Target, an unannotated protein from an Actinomycetes bacterium (possibly a single domain of it): MTVQFLIRMKVNFPDDLSDGDRLELRQQEAIKASALAKEGVLLRLWRADSNTTTWGIWQADKASTIEEVLVSLPLHRYMNTEIHQLTEHPNDPAEK

Starting nanobody (VHH): QVQLVESGGGLVQPGGRLRLSCAASGFTSSSLYVQWYRQSPGTERELVAAIDTDGDEADYGDSVKGRFTISRDNAKTTVYLEMNSLKPEDTATYYCSAIQGRDIYWGRGTQVTVSS

Folding the sequences together gives this model.
């Protein structure tokens, strides 16, 4: 059984991180996100708050799997995350 | 489908300048993460610069910061790499790459040679 999660992410780089290190980390993050999307773990991403915040829909069999995936992200050490497990709502207008 | 074609490479003397273009077709959105890589024979590819085209945020490798500028033409599907103060060490094949959702695309590369 897959469970969906609404996750908010905000990245804050320290001032002493070099531009090259930021480039490498952002590129590695983009590649990891693409791989997770291909695996079906990452379903959707959006930007909010003048592009300072990223929201996403993720899925896995259990919450601990999502936590492990987030820890594995290249940007994890600079990232604040909020994880909200989702369940179905009877007033959801989406089909299926 | 997304296709990437690089152009603008060539032979230039040290201290010179070049402008590379990465022409993209098949994009369905202006929100792309586009990267320039370079590779010299016998070395691994080096990530040189990247641009998030949604907000025009750019990042540069330490070896090129201050000399290279990545940009994109407004409302167009072309990403540019302006290379100034070129050095022999910048000699390489330059590739553009783009991520669209689950897929990563690569161009065929364009040669830049910096030699006196």
């Amino acid at each position: 059984m897959t469970v969906q999660f609404l996750i908010r992410m905000k990245v804050n780089f320290p001032d002493d991180l070099s531009d090259g290190d930021r480039l490498e980390l952002r590129q590695q993050e983009a590649i990891k996100a693409s791989a997770l999307a291909k695996e079906g773990v990452l379903l959707r991403l959006w930007r909010a708050d003048s592009n300072t915040t990223t929201w996403g829909i993720w899925q896995a069999d259990k919450a601990s799997t999502i936590e492990e995936v987030l820890v594995s992200l290249p940007l994890h050490r600079y990232m604040n995350t909020e994880i909200h497990q989702l369940t179905e709502h009877p007033n959801d207008p989406a089909e299926k | 489908q997304v296709q990437l074609v690089e152009s603008g490479g060539g032979l230039v003397q040290p201290g010179g300048r070049l402008r590379l273009s990465c022409a993209a077709s098949g994009f369905t959105s202006s929100s792309l993460y586009v990267q320039w890589y370079r590779q010299s024979p016998g070395t691994e590819r080096e990530l040189v610069a990247a641009i998030d085209t949604d907000g025009d945020e750019a990042d540069y490798g330490d070896s090129v910061k201050g000399r290279f500028t990545i940009s994109r033409d407004n409302a167009k599907t072309t990403v540019y790499l302006e290379m100034n103060s070129l050095k022999p060490e910048d000699t390489a094949t330059y590739y553009c790459s783009a991520i669209q959702g689950r897929d990563i695309y690569w161009g065929r590369g364009t040669q830049v040679t910096v030699s006196s």

The site is largely helical. Target residues Leu23, Gln27, Ala30 and Ile31 offer a packing surface, bordered by Asp19, Gly20, Arg26 and Arg47 and, further along the helix, Ser34, Ala37 and Lys38. The binder meets it with all three CDRs and part of the framework. Numbering is sequential along each chain, rather than by an antibody scheme.

All structures and outcomes here are model predictions, and none is an experimental measurement. The parent sequence is the best design available at each step.

## Step 1: Gly101His

Gly101His, in CDR3, ranks lower than the parent sequence. The glycine backbone hydrogen-bonds to target Ser34, whereas the histidine variant has no reliable binding pose. Glycine may permit a loop shape that other residues disfavor.

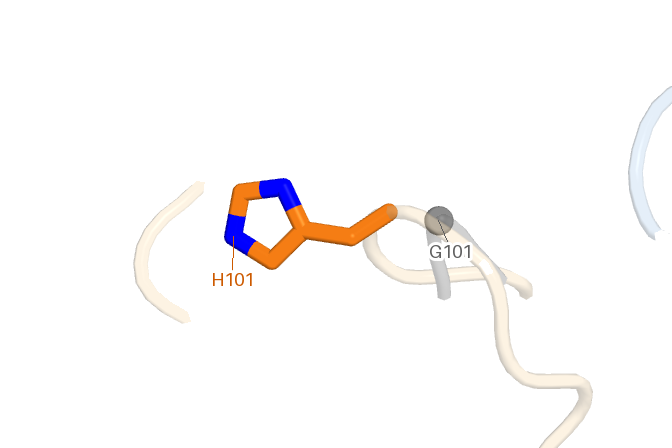
Gly101His, with the old side chain gray and the new one orange; target residues, blue in the close-ups, are too distant to appear here. The close-ups each come from a single predicted structure, whose polar contacts are dashed; the text counts only contacts that most of the models share.

## Step 2: Arg102Leu

Arg102Leu, also in CDR3, scores below the parent sequence. Arginine lies against target Ala37 and Lys38 and bonds to Ser34 through its backbone. With the shorter, uncharged leucine, the binder's placement becomes uncertain, so no particular contact can be blamed.

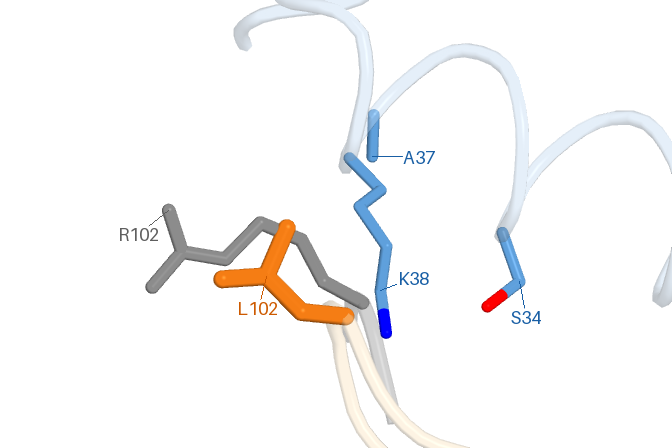
Arg102Leu laid onto the parent's pose, with target Ser34, Ala37 and Lys38.

## Step 3: Gly101Asp

With Gly101Asp, the design ranks lower. A well-defined pose with a backbone bond to target Ser34 gives way to an unresolved one. Aspartate differs from histidine in size and charge, so their shared outcome points toward the loss of glycine itself.

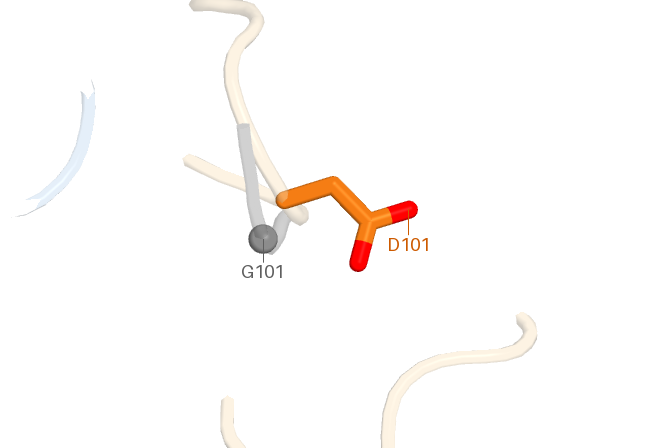
Gly101Asp, with no target residue near enough to draw.

## Step 4: Gly101Asn

Gly101Asn scores below the parent sequence. Asparagine is neutral and can often adopt glycine-like backbone angles, yet it yields no dependable pose in which to trace the bond to target Ser34. This position seems to need glycine's flexibility or minimal size.

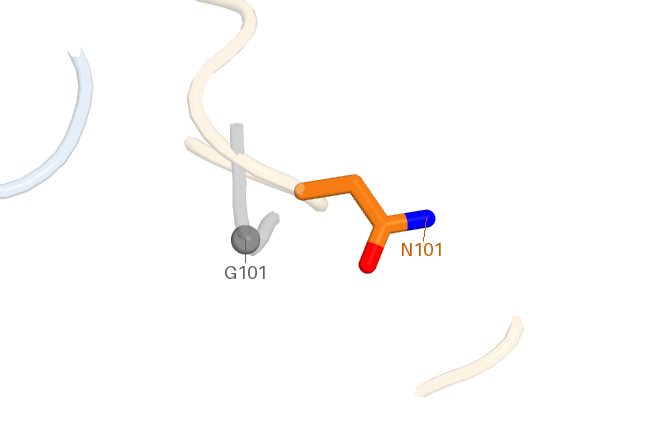
Gly101Asn laid onto the parent's pose, with no target residue within drawing range.

## Step 5: Ile99Trp

The CDR3 replacement Ile99Trp ranks lower. Isoleucine makes nonpolar contact with target Ala30 and Ile31, while the tryptophan variant cannot be placed with confidence. The indole ring is plausibly too bulky for this patch of helix.

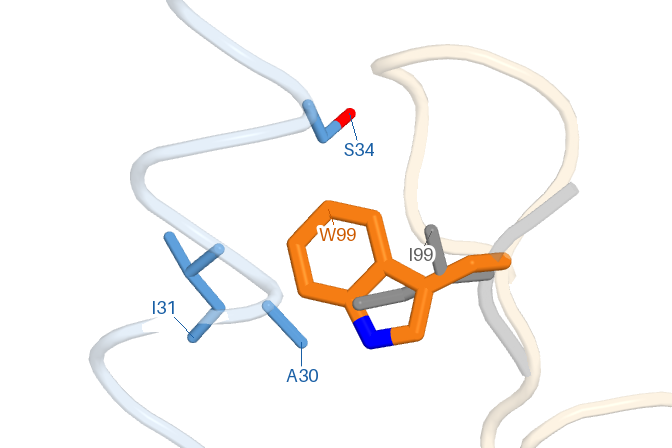
Ile99Trp laid onto the parent's pose, with target Ala30, Ile31 and Ser34.

## Step 6: Gly55Ser

Gly55Ser, in CDR2, scores far above the parent sequence and is carried forward. Glycine only grazes target Asn51, and serine only grazes Asn51 and Arg47, which hardly explains the gain. Elsewhere, binder Tyr33 and Asp59 gain packing against target Arg26 and Arg22, respectively, and the backbone of binder Asp103 bonds to target Ser34. Serine may act indirectly, restraining CDR2 and helping the whole binder settle.

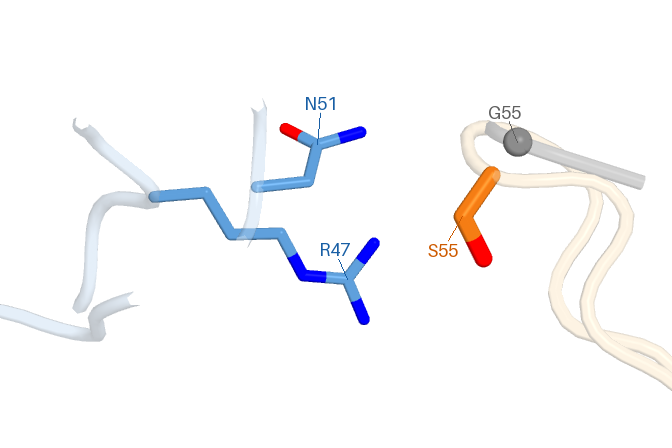
Gly55Ser with target Arg47 and Asn51.

## Step 7: Asp52Glu

Asp52Glu, in CDR2, ranks higher and becomes the new parent sequence. Aspartate forms a salt bridge with target Arg47; glutamate keeps it and adds one with Arg26. The extra methylene probably brings the carboxylate within reach of both arginines. Binder Asp62 also gains a hydrogen bond to target Ser18.

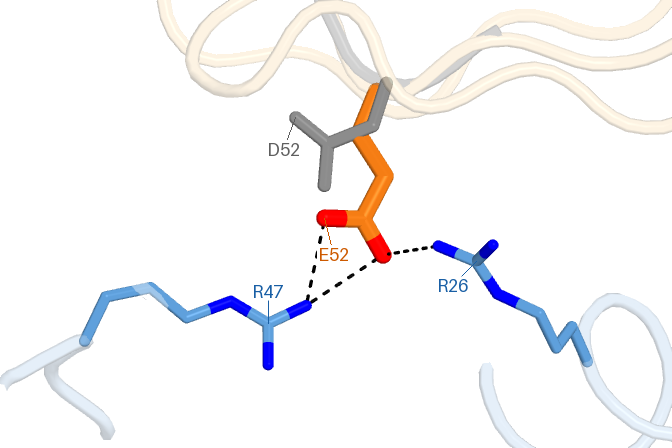
Asp52Glu with target Arg26 and Arg47.

## Step 8: Asp59Trp

Asp59Trp, in CDR2, ranks far lower. Aspartate rests on target Leu23 and pairs with Arg26, whereas tryptophan touches both without offering a charge. Binder Glu52 and Glu57 also lose their salt bridges to that arginine, suggesting that the large ring disturbs its surroundings.

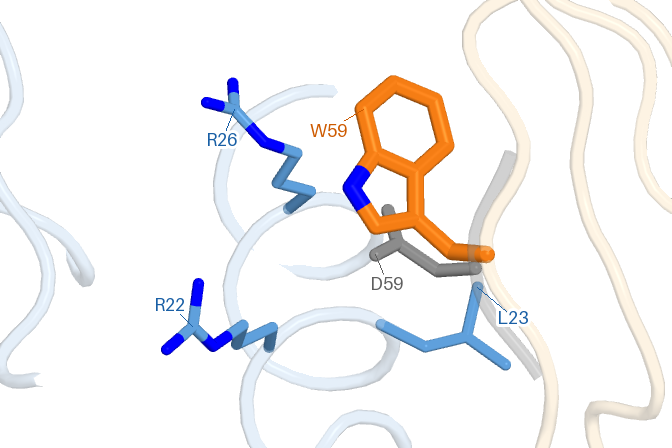
Asp59Trp with target Arg22, Leu23 and Arg26.

## Step 9: Tyr33Glu

In CDR1, Tyr33Glu scores far below the parent sequence. The tyrosine covers target Arg26, Gln27 and Ala30, and with glutamate no trustworthy pose emerges. Despite the nearby arginine, an acid appears to be a poor substitute for a broad aromatic surface.

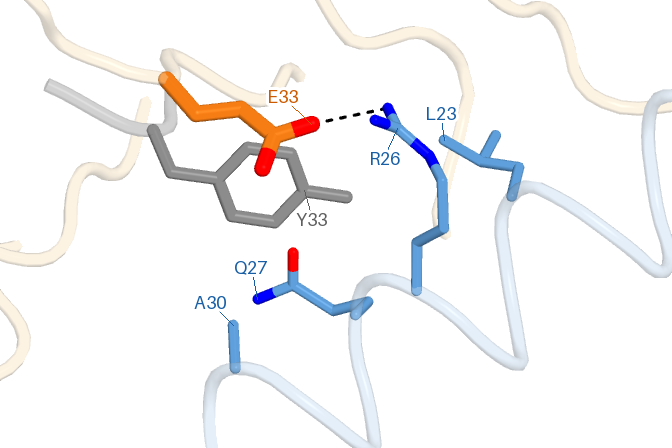
Tyr33Glu with target Leu23, Arg26, Gln27 and Ala30.

## Step 10: Ala50Ser

Ala50Ser, in CDR2, ranks lower. Both residues make only marginal contact with target Leu23. Binder Glu57 gains a salt bridge to target Arg22, but binder Tyr33 loses its packing on target Gln27. That exchange may be unfavorable, or a hydroxyl may sit poorly beside the leucine.

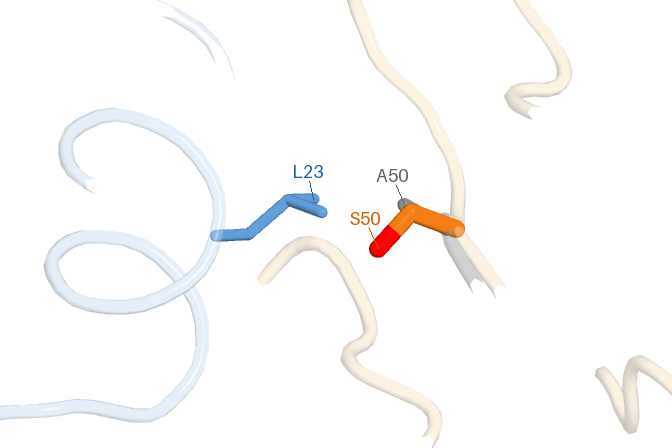
Ala50Ser with target Leu23.

## Step 11: Tyr33Thr

With Tyr33Thr, the design ranks far lower. Threonine makes no persistent target contact where tyrosine spans Arg26, Gln27 and Ala30. Binder Gln35 gains packing on target Gln27, but binder Glu52 loses its bridge to target Arg26. As with glutamate, the likely cost is the missing ring.

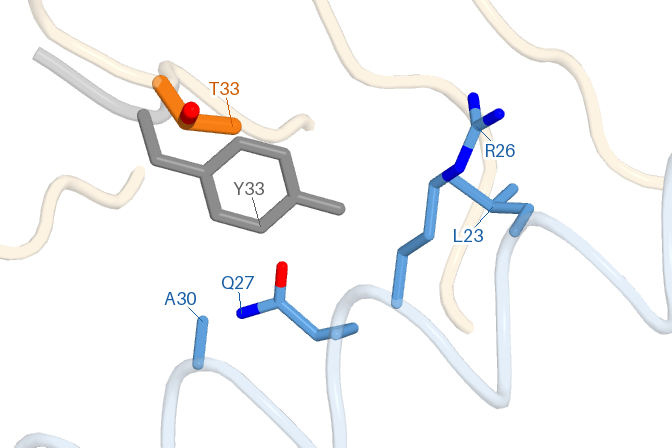
Tyr33Thr with target Leu23, Arg26, Gln27 and Ala30.

## Step 12: Arg102Leu

Arg102Leu, now in the background of Ser55 and Glu52, scores far below the parent sequence. Leucine retains arginine's contacts with target Ser34, Ala37 and Lys38 and even adds a backbone hydrogen bond to Lys38. The contacts do not account for the drop.

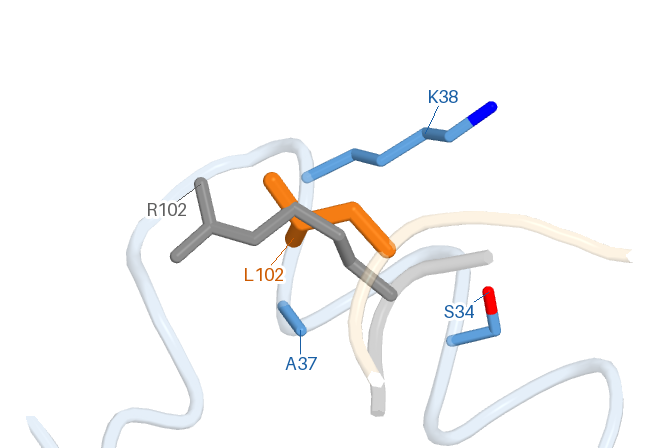
Arg102Leu with target Ser34, Ala37 and Lys38.

## Step 13: Glu57Ile

Glu57Ile, in CDR2, ranks far higher and is adopted as the parent sequence. Glutamate packs against target Arg26 and forms a salt bridge with it, while isoleucine lies against both Arg26 and Arg47. Binder Gln35 gains packing on target Gln27, and binder Glu52 loses its bridge to target Arg26, which evidently is dispensable here.

Arginine has a hydrocarbon stem and a flat head, both suitable for nonpolar contact. With binder Glu52 and Asp59 already supplying counter-charges, covering the arginines may be worth more than another acid.

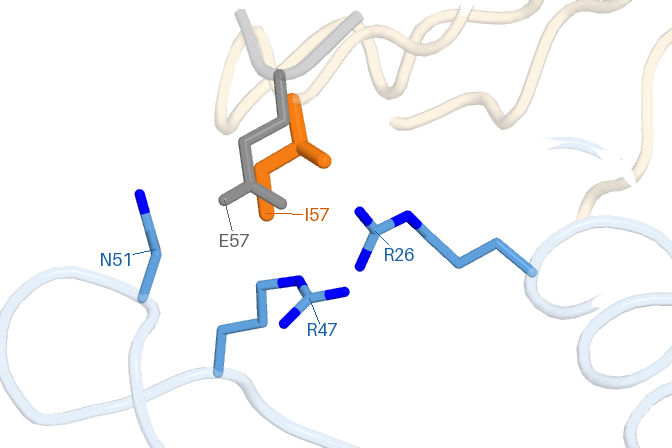
Glu57Ile with target Arg26, Arg47 and Asn51.

## Step 14: Arg102Ile

Arg102Ile scores below the parent sequence. Isoleucine preserves the backbone bond to target Ser34 and the packing on Ala37 and Lys38. However, binder Ile99 and Ile104 lose contact with target Ile31 and Ser34, respectively, which hints at a subtle shift of CDR3.

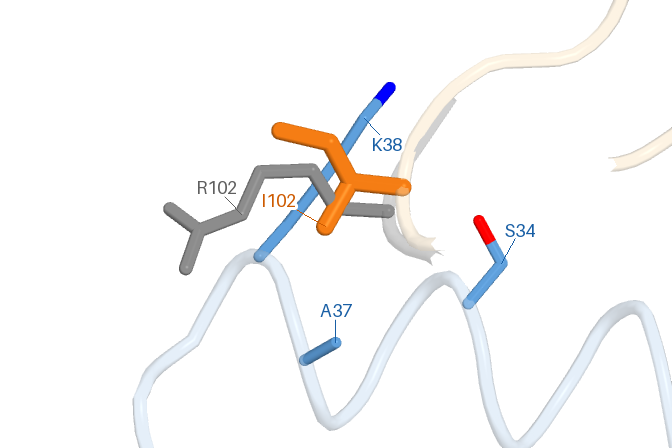
Arg102Ile with target Ser34, Ala37 and Lys38.

## Step 15: Asp59Met

The replacement Asp59Met ranks far lower. Methionine touches target Leu23 and Arg26 but gives up aspartate's salt bridge to Arg26 and its packing on Arg22. Binder Ile57 and Ile99 lose contact with target Arg26 and Ile31, respectively, and the backbone bond between binder Tyr60 and target Gly20 breaks. New hydrogen bonds from binder Tyr33 and Gln35 to target Gln27 do not compensate. As with tryptophan, lost charge and added bulk may both contribute.

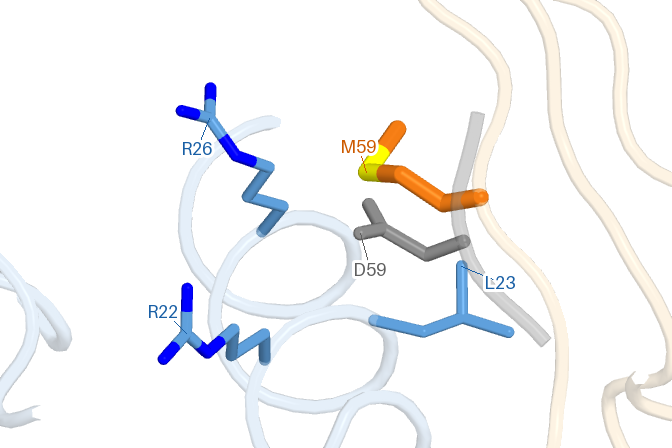
Asp59Met with target Arg22, Leu23 and Arg26.

## Step 16: Arg102Lys

Arg102Lys ranks about level with the parent sequence, which is retained. Lysine reproduces the contacts with target Ser34, Ala37 and Lys38, while binder Asp62 comes close to the like-charged target Asp19. Set against leucine and isoleucine, this suggests that a long, basic side chain suits the position, although it forms no salt bridge with the target.

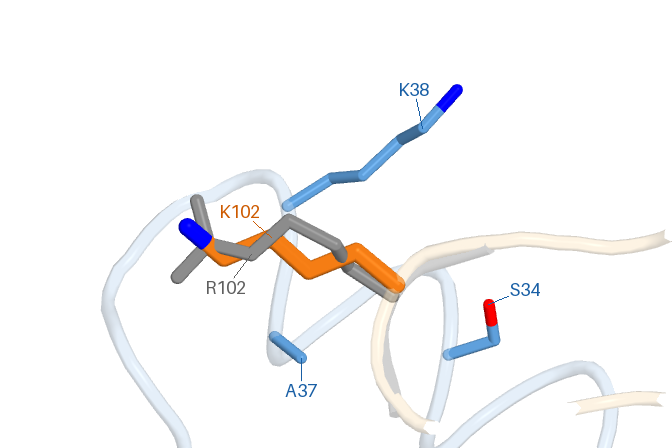
Arg102Lys with target Ser34, Ala37 and Lys38.

## Step 17: Asp59Glu

Asp59Glu scores below the parent sequence. Glutamate keeps the packing on target Arg22 and Leu23 and the salt bridge to Arg26, against which it now also packs. Yet binder Ile57 loses contact with that arginine, and the backbone bond from binder Tyr60 to target Gly20 disappears. The smaller penalty than with tryptophan or methionine suggests that charge matters here, but so does short length.

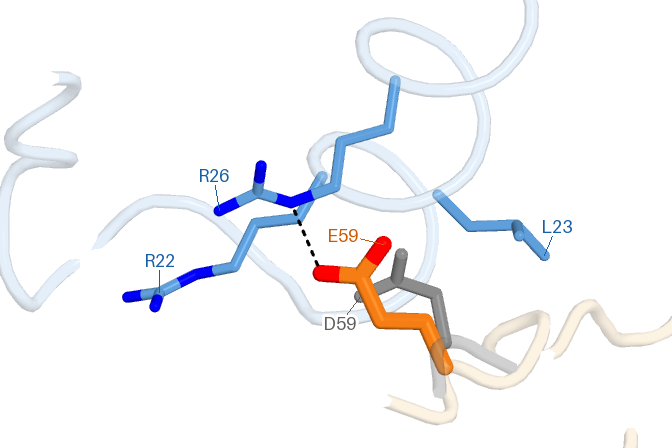
Asp59Glu with target Arg22, Leu23 and Arg26.

## Step 18: Arg102Leu

With Ile57 now present, Arg102Leu ranks far lower. Leucine again keeps arginine's contacts and adds a backbone bond to target Lys38. As in the isoleucine variant, binder Ile99 and Ile104 lose their packing on target Ile31 and Ser34. Those losses are absent in step 12, so they are at most a partial explanation.

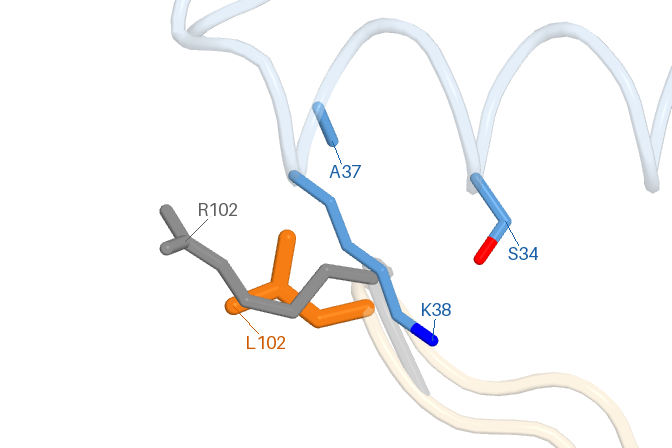
Arg102Leu with target Ser34, Ala37 and Lys38.

## Final design and target preferences

The best design overall carries Asp52Glu + Gly55Ser + Glu57Ile, all in CDR2. It ranks far higher than the starting nanobody, and its interface is predicted with confidence.

Final sequence: QVQLVESGGGLVQPGGRLRLSCAASGFTSSSLYVQWYRQSPGTERELVAAIETDSDIADYGDSVKGRFTISRDNAKTTVYLEMNSLKPEDTATYYCSAIQGRDIYWGRGTQVTVSS

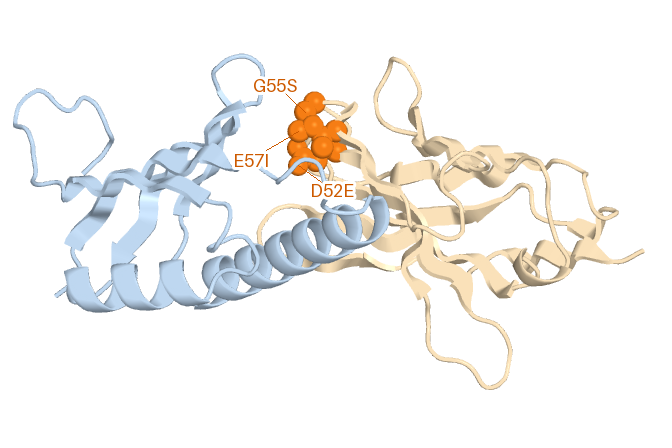
The final complex, with the target pale blue, the binder pale orange and the side chains that differ from the start as orange spheres.

Around target Arg26 and Arg47, the predictions favor a mixture of charge and nonpolar cover: a short acid at binder position 59 for Arg26, a longer acid at 52 for Arg47, and isoleucine at 57 across both. Serine is preferred to glycine at 55, where it touches target Asn51 in the final model.

Along the target helix, they favor the aromatic binder Tyr33 over target Gln27 and Ala30, the compact binder Ile99 against target Ala30 and Ile31, glycine at 101 beside target Ser34, and arginine or lysine at 102 over target Ala37 and Lys38. Binder Gln35, Tyr37 and Leu47 also engage target Gln27, while binder Tyr60, Asp62 and Lys65 hold the target's Ser18 to Gly20 segment, although none of these is tested by replacement.

The predictions argue against losing the ring at binder position 33, a hydroxyl at 50, a longer or uncharged side chain at 59, tryptophan at 99, replacing glycine at 101, and branched nonpolar residues at 102.